Editing a nanobody against BolA

The target is the DNA-binding transcriptional regulator BolA from Acetobacteraceae: MGKSQMRLNRMKKIVETALAPQEMAIEDESHRHAHHSAVKHAEIGGGETHYRMVIVSQKFMGMNRVQRSRLVHELLREEFTTGLHALALTLKTPEEYESLPKIRP

The starting nanobody, numbered sequentially along its chain, is: QVQLQESGGGLVQPGGSLRLSCAASGDISSVIVTGWYRQSPGKQRELVATIFPSGMTNHVYSVKGRFTISRENAKNAWYLQMNSLKPEDTGVYYCHALFSSATESWGQGTQVTVSS

The predicted pose of the binder on its target:
């Protein structure tokens, strides 16, 4: 039975259920940060400590950047009690994600 | 563990109002998202409205301005106030909770019928 993806699977389920994202990408970046602190690696069993997430959801409409980040951290708060250390977040509405600086009215 | 029970459904004329209630029993301390879904015959269950932990709400476009979700933490309950009801709002309405463990609870459903 595979145990190495449990946090990723929980986080995917929570985000999918709560935010119904049009697009979502989650990448485990733990090994990049483990290199900088190799002496302290595996304090909790290794891996699954640092993630990059891109979440595109209509449910972010009406929220500023701080509110969006706060919401995602609230949804995933239990993970921070069990070994999640950091999230690098990109949180957009579908309209914002499709908009580029060069597209002007 | 946590059990959810809906009430307040029924038969109503177009333009009328209903208020649905969801009562939760058990320990709701780990509930992070609550909401309402609905299902018309032969169709998939669809989201209607959500309350996030901050108290912010989200409503799908088809009900925005007509339905209002709310939560009363002291009573372990959340509600859906449905105004200006239309025949297309007919369906079984389910209350829903998402837990920090990524598990979910659902109510048994309550029928709402808007007859023209």
């Amino acid at each position: 039975m595979g145990k190495s993806q449990m946090r990723l699977n929980r986080m995917k389920k929570i985000v999918e259920t709560a935010l119904a994202p049009q697009e979502m990408a989650i990448e485990d970046e733990s090994h990049r940060h483990a290199h900088h602190s190799a002496v302290k690696h595996a304090e909790i069993g290794g891996g699954e400590t640092h993630y990059r997430m891109v979440i595109v959801s209509q449910k972010f409409m009406g929220m500023n950047r701080v509110q969006r980040s706060r919401l995602v951290h609230e949804l995933l708060r239990e993970e921070f009690t069990t070994g999640l250390h950091a999230l690098a977040l990109t949180l957009k509405t579908p309209e914002e994600y499709e908009s580029l600086p060069k597209i002007r009215p | 563990q946590v059990q959810l029970q809906e009430s307040g459904g029924g038969l109503v004329q177009p333009g009328g109002s209903l208020r649905l209630s969801c009562a939760a029993s058990g320990d709701i301390s780990s509930v992070i998202v609550t909401g309402w879904y609905r299902q018309s015959p032969g169709k998939q269950r669809e989201l209607v409205a959500t309350i996030f932990p901050s108290g912010m709400t989200n409503h799908v476009y088809s009900v925005k301005g007509r339905f209002t979700i709310s939560r009363e933490n002291a009573k372990n309950a959340w509600y859906l106030q449905m105004n200006s009801l239309k025949p297309e709002d007919t369906g079984v309405y389910y209350c829903h909770a998402l837990f920090s463990s990524a598990t979910e609870s659902w109510g048994q459903g309550t029928q709402v019928t808007v007859s023209s």

All structures and outcomes here are computed predictions, not laboratory measurements.

Problem: The binder's S100, in CDR3, rests against the target's E78 and hydrogen-bonds to it. What does S100N do?

Solution: It is expected to reduce affinity sharply, and no reliable binding pose emerges. Asparagine can also donate hydrogen bonds, but it is larger and may not fit here. The starting sequence remains the working design.

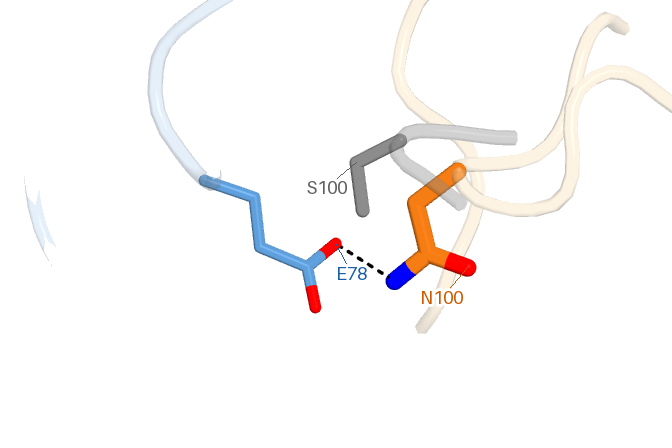
S100N near the target's E78, with the old side chain gray, the new one orange and target residues blue. Dashes in these pictures mark polar contacts in a single prediction; the text goes by what most predictions agree on, which may be fewer bonds.

Problem: The binder's V31, in CDR1, grazes the target's R77, while S101, in CDR3, grazes the target's R10 and E78. How does V31D with S101E fare?

Solution: Predicted affinity falls steeply, and the complex cannot be modelled with confidence. Each added acid has an arginine nearby, but charges are costly to strip of water, and E101 might repel the target's E78. Either edit could be responsible, and both are dropped.

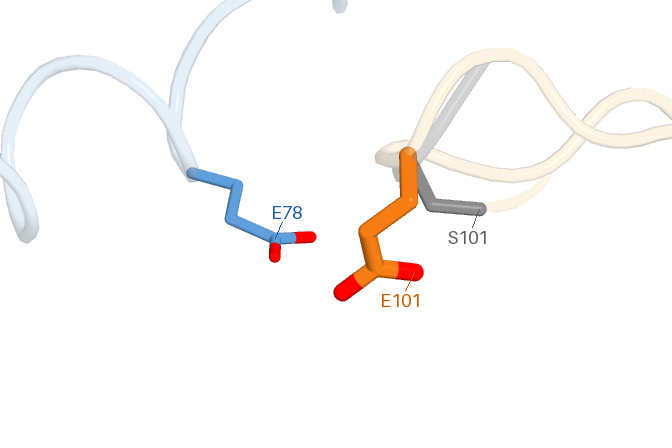
S101E laid onto the earlier pose, beside the target's E78.

Problem: What follows from V31T alone, at the CDR1 valine that brushes the target's R77?

Solution: A large loss of affinity is expected, with no dependable pose. Threonine keeps valine's shape but trades a methyl for a hydroxyl. So faint a contact does not explain the loss; perhaps a nonpolar side chain helps hold the loop in shape. Valine stays.

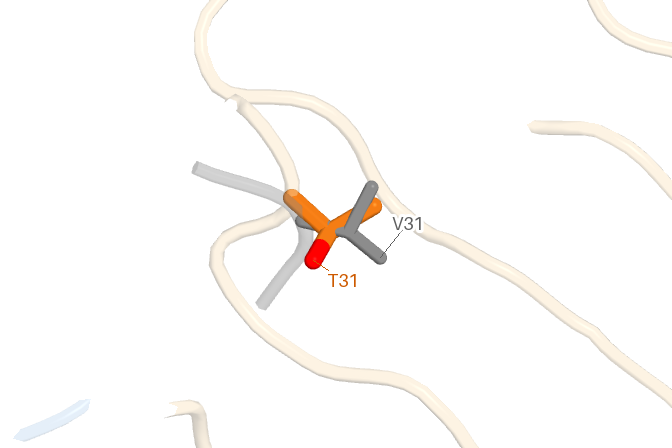
V31T, with no target residue close enough to draw.

Problem: In CDR2, the binder's T50 hydrogen-bonds to the target's K59. What is the effect of T50N?

Solution: Affinity is expected to stay about the same. N50 loses that bond and only skims the target's A18, while the binder's F52 gains contact with A18. The new packing may offset the lost bond. The working design keeps threonine.

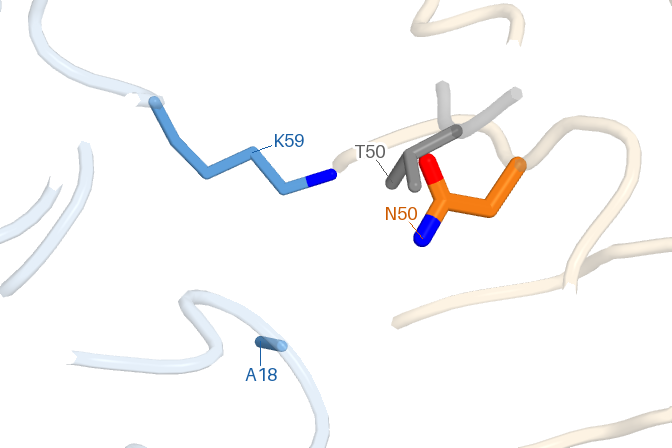
T50N with the target's A18 and K59.

Problem: The binder's F52, in CDR2, lies against the target's L19 and L71. What happens with F52S?

Solution: This edit is expected to reduce affinity, and the pose becomes uncertain. A phenyl ring can shield two leucines from water, whereas a small, polar serine probably leaves that greasy patch uncovered. Phenylalanine is retained.

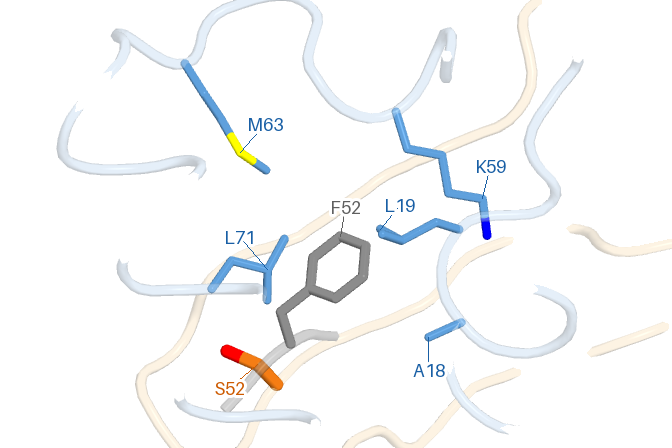
F52S laid onto the earlier pose, among the target's A18, L19, K59, M63 and L71.

Problem: The binder's P53, in CDR2, meets the target's E74 and L75, and A102, in CDR3, sits against the target's R10, K13 and I14. What comes of P53N with A102L?

Solution: Together they are expected to reduce affinity greatly, leaving no trustworthy pose. Losing proline may loosen CDR2, and leucine may crowd the helix that alanine touches. This design cannot separate those effects, and neither edit is kept.

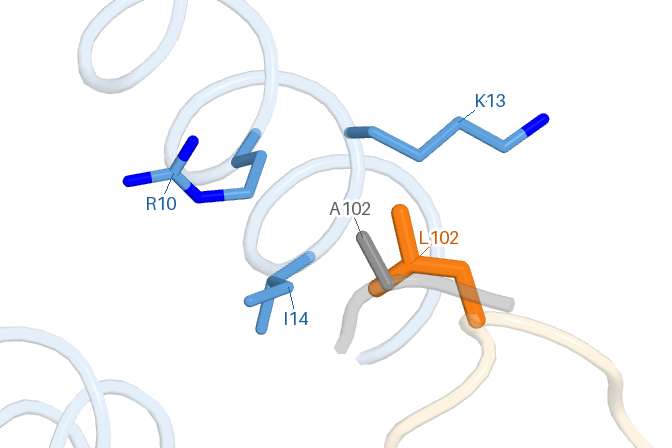
A102L facing the target's R10, K13 and I14.

Problem: At the base of CDR3, the binder's H96 makes slight contact with the target's T17. What does H96G do?

Solution: Predicted affinity drops heavily, and no convincing complex forms. That light contact is too little to account for it. Histidine may brace CDR3, whereas glycine removes the side chain and frees the backbone. H96 stays.

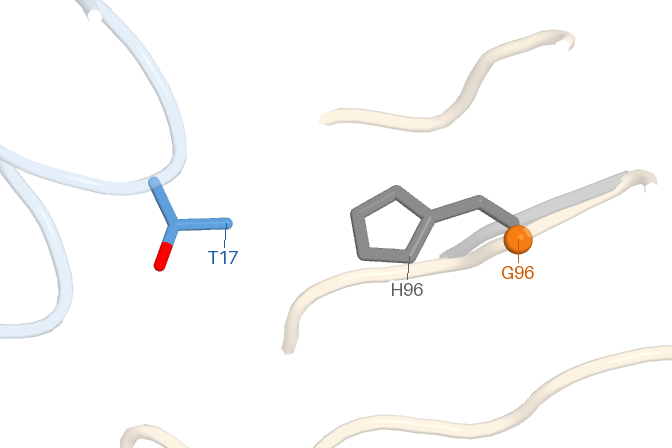
H96G laid onto the earlier pose, near the target's T17.

Problem: How does T50A affect the binder, given the hydrogen bond from this CDR2 threonine to the target's K59?

Solution: Alanine is expected to reduce affinity, and the pose is no longer well defined. Since asparagine is tolerated without that bond, its loss is an incomplete explanation. The site more likely needs some polarity, or more volume than a methyl provides. The edit is discarded.

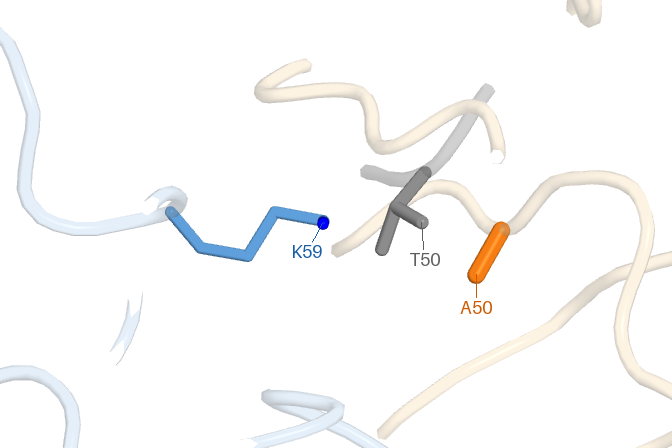
T50A beside the target's K59.

Problem: The binder's S29, in CDR1, grazes the target's R77, and S100, in CDR3, hydrogen-bonds to the target's E78. What results from S29L with S100G?

Solution: The pair is expected to enhance affinity and enters the working design. L29 still only grazes R77, and G100 lightly touches the target's I14, E78 and E79. The backbone of the binder's S101 now hydrogen-bonds to E78, and the binder's I32 gains contact with I14. Glycine may let the loop settle closer, consistent with the poor showing of the larger asparagine, but neither edit can be credited alone.

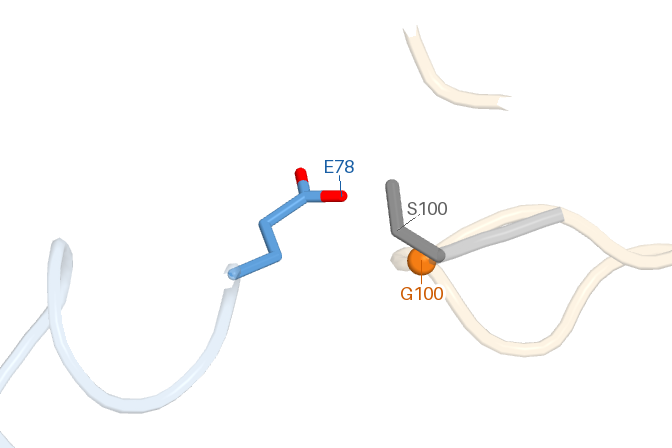
S100G next to the target's E78.

Problem: The binder's M56, in CDR2, leans on M63 in a target loop. What does M56F bring?

Solution: The ring is expected to enhance affinity. F56 keeps the M63 contact and also reaches the target's Q67. Aromatic rings pair well with methionine, and a broad, rigid side chain probably covers more of this surface. F56 joins the working design.

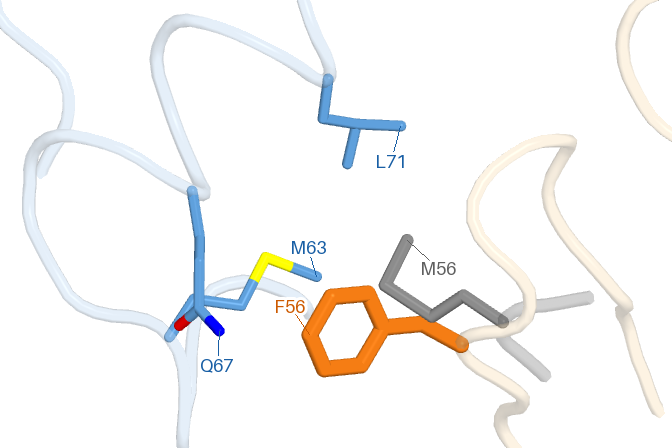
M56F with the target's M63, Q67 and L71.

Problem: Nearby in CDR2, the binder's N58 rests on the target's K59. How does N58Y fare?

Solution: Predicted affinity rises, and Y58 is carried forward. It rests on the same lysine, while the binder's T50 recovers its hydrogen bond to K59 and the binder's L98 gains contact with the target's A18. A tyrosine ring offers a flat face for lysine's long carbon chain, which may steady it.

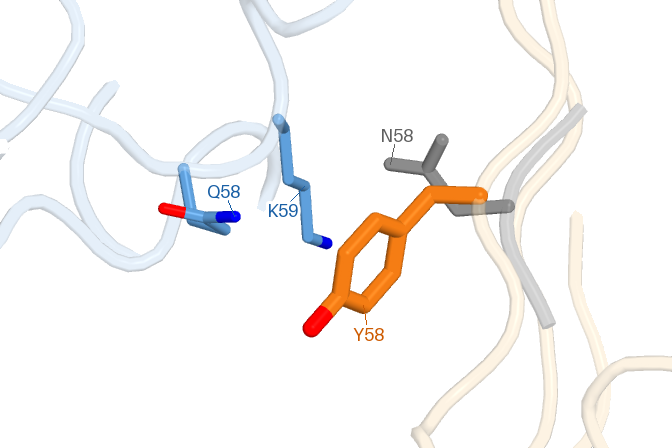
The binder's N58Y beside the target's Q58 and K59.

Problem: The binder's I32, in CDR1, contacts the target's L75, and Y58 contacts the target's K59. What is the outcome of I32L with Y58W?

Solution: This combination is expected to reduce affinity and is set aside. Both new residues keep the same partners, so the contacts do not explain the decline. Leucine's different branching or tryptophan's bulk might fit less well.

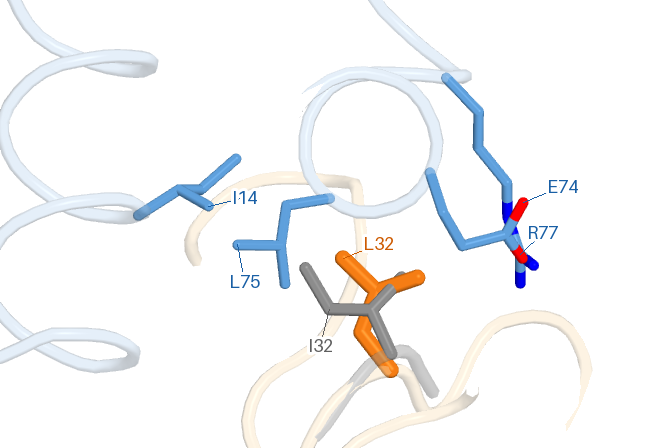
I32L among the target's I14, E74, L75 and R77.

Problem: What does I32V do on its own, shortening the binder side chain that meets the target's L75?

Solution: Little change in affinity is expected. V32 still reaches L75, suggesting that isoleucine's extra carbon is dispensable. Both residues are nonpolar and branch next to the backbone. The working design retains I32.

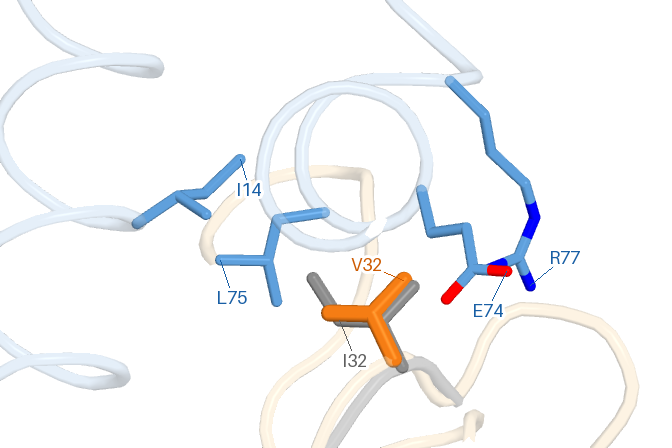
I32V with the target's I14, E74, L75 and R77.

Problem: The binder's S30, in CDR1, brushes the target's R77 and E78, while E104, in CDR3, lies along the target's K13 and forms a salt bridge with it. What happens with S30R and E104K?

Solution: A steep reduction in affinity is expected. R30 makes a salt bridge with E78, and K104 touches and hydrogen-bonds to the target's T17, but the bridge to K13 is gone. Putting a positive charge near that lysine plausibly costs more than the new contacts repay, though S30R may also contribute. Both edits are dropped.

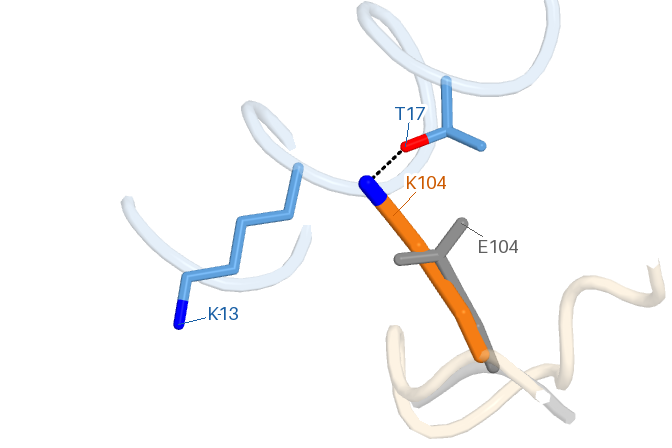
E104K near the target's K13 and T17.

Problem: The binder's I32 touches the target's L75, and F56 covers the target's M63 and Q67. What comes of I32V with F56Y?

Solution: Predicted affinity holds roughly level. Those contacts persist, Y56 adds a hydrogen bond to Q67, and the binder's V33 meets the target's A18. As I32V alone changes little, the added hydroxyl seems to offer little too, perhaps because its bond merely replaces one with water. The working design is unchanged.

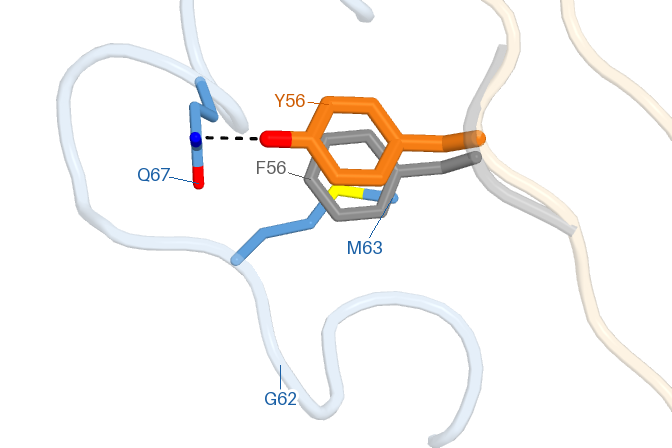
F56Y with the target's G62, M63 and Q67.

Problem: The binder's V31 still just brushes the target's R77. What does V31D do without S101E?

Solution: By itself it is expected to reduce affinity severely, and no reliable pose is found. The nearby arginine evidently does not compensate for the acid. Along with V31T, this suggests a need for a nonpolar residue, possibly to support CDR1. Valine remains.

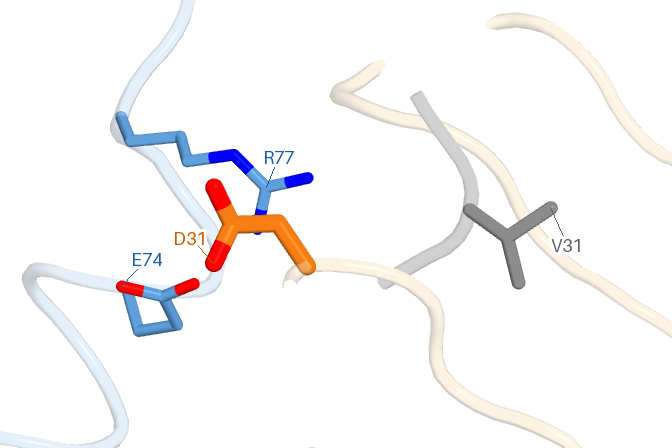
V31D laid onto the earlier pose, near the target's E74 and R77.

Problem: The binder's A102 sits against R10, K13 and I14 on a target helix. How does A102Y fare?

Solution: Expected affinity falls a long way, and the complex cannot be placed confidently. Tyrosine can pair well with arginine and lysine, but only given room, and here its ring probably collides with the helix. The edit is not kept.

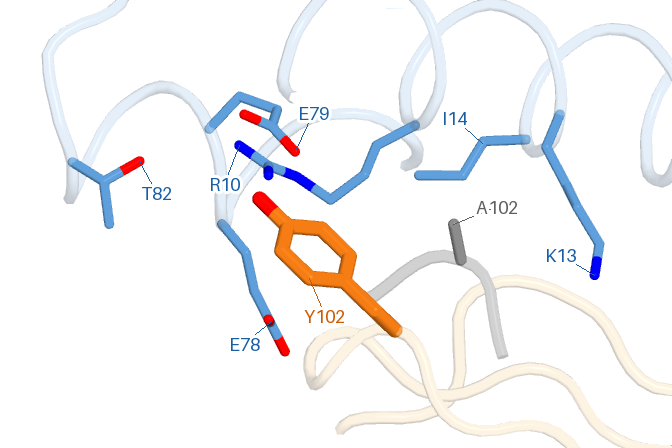
A102Y laid onto the earlier pose, among the target's R10, K13, I14, E78, E79 and T82.

Problem: What about A102T, a smaller change to the binder residue facing the target's R10, K13 and I14?

Solution: It too is expected to reduce affinity greatly, again without a dependable pose. Threonine adds only a methyl and a hydroxyl. Together with the tyrosine and leucine designs, this points to a space with little room beyond alanine, which stays.

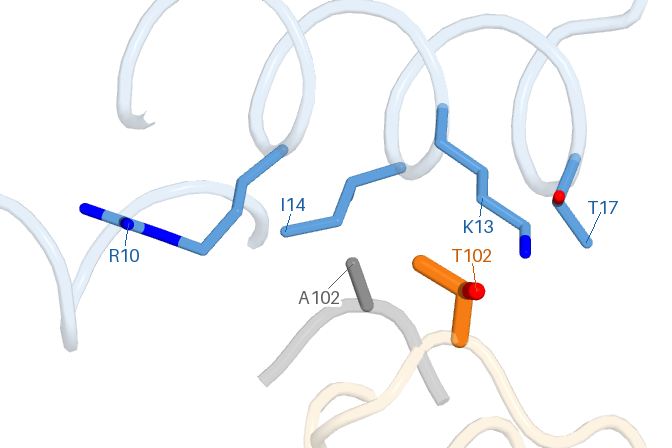
A102T facing the target's R10, K13, I14 and T17.

The best design overall carries S29L, S100G, M56F and N58Y. It has a confidently modelled interface and is expected to enhance affinity greatly over the start: QVQLQESGGGLVQPGGSLRLSCAASGDILSVIVTGWYRQSPGKQRELVATIFPSGFTYHVYSVKGRFTISRENAKNAWYLQMNSLKPEDTGVYYCHALFGSATESWGQGTQVTVSS

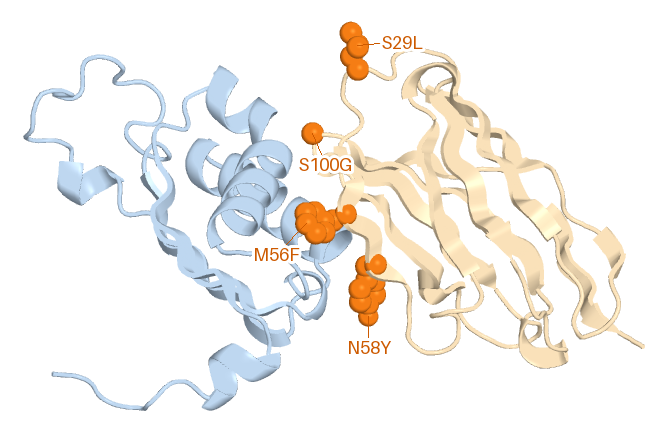
The final complex, with the target pale blue, the binder pale orange and side chains that differ from the start as orange spheres.

What does this target want from a binder? The predictions favor an aromatic CDR2 over a largely nonpolar surface. The binder's F52 covers the target's A18, L19, K59, M63 and L71, phenylalanine or tyrosine at binder position 56 covers M63 and Q67, and the binder's Y58 lies on K59. Threonine or asparagine suits binder position 50, while P53 meets the target's E74.

In CDR1, they favor valine at 31 and isoleucine or valine at 32, against the target's L75. L29, whose backbone hydrogen-bonds to the target's R77 in the final model, is favored as a pair with G100. In CDR3, the favored design keeps H96, sets L98 against the target's I14, T17 and A18, fits a small alanine at 102, and pairs E104 with the target's K13.

The predictions argue against polar residues at binder position 31, added bulk at 100 or 102, trimming the side chains at 50, 52 or 96, and probably a positive charge at 104. They also caution that a new hydrogen bond or salt bridge need not raise affinity, and that a residue with little target contact can still matter greatly.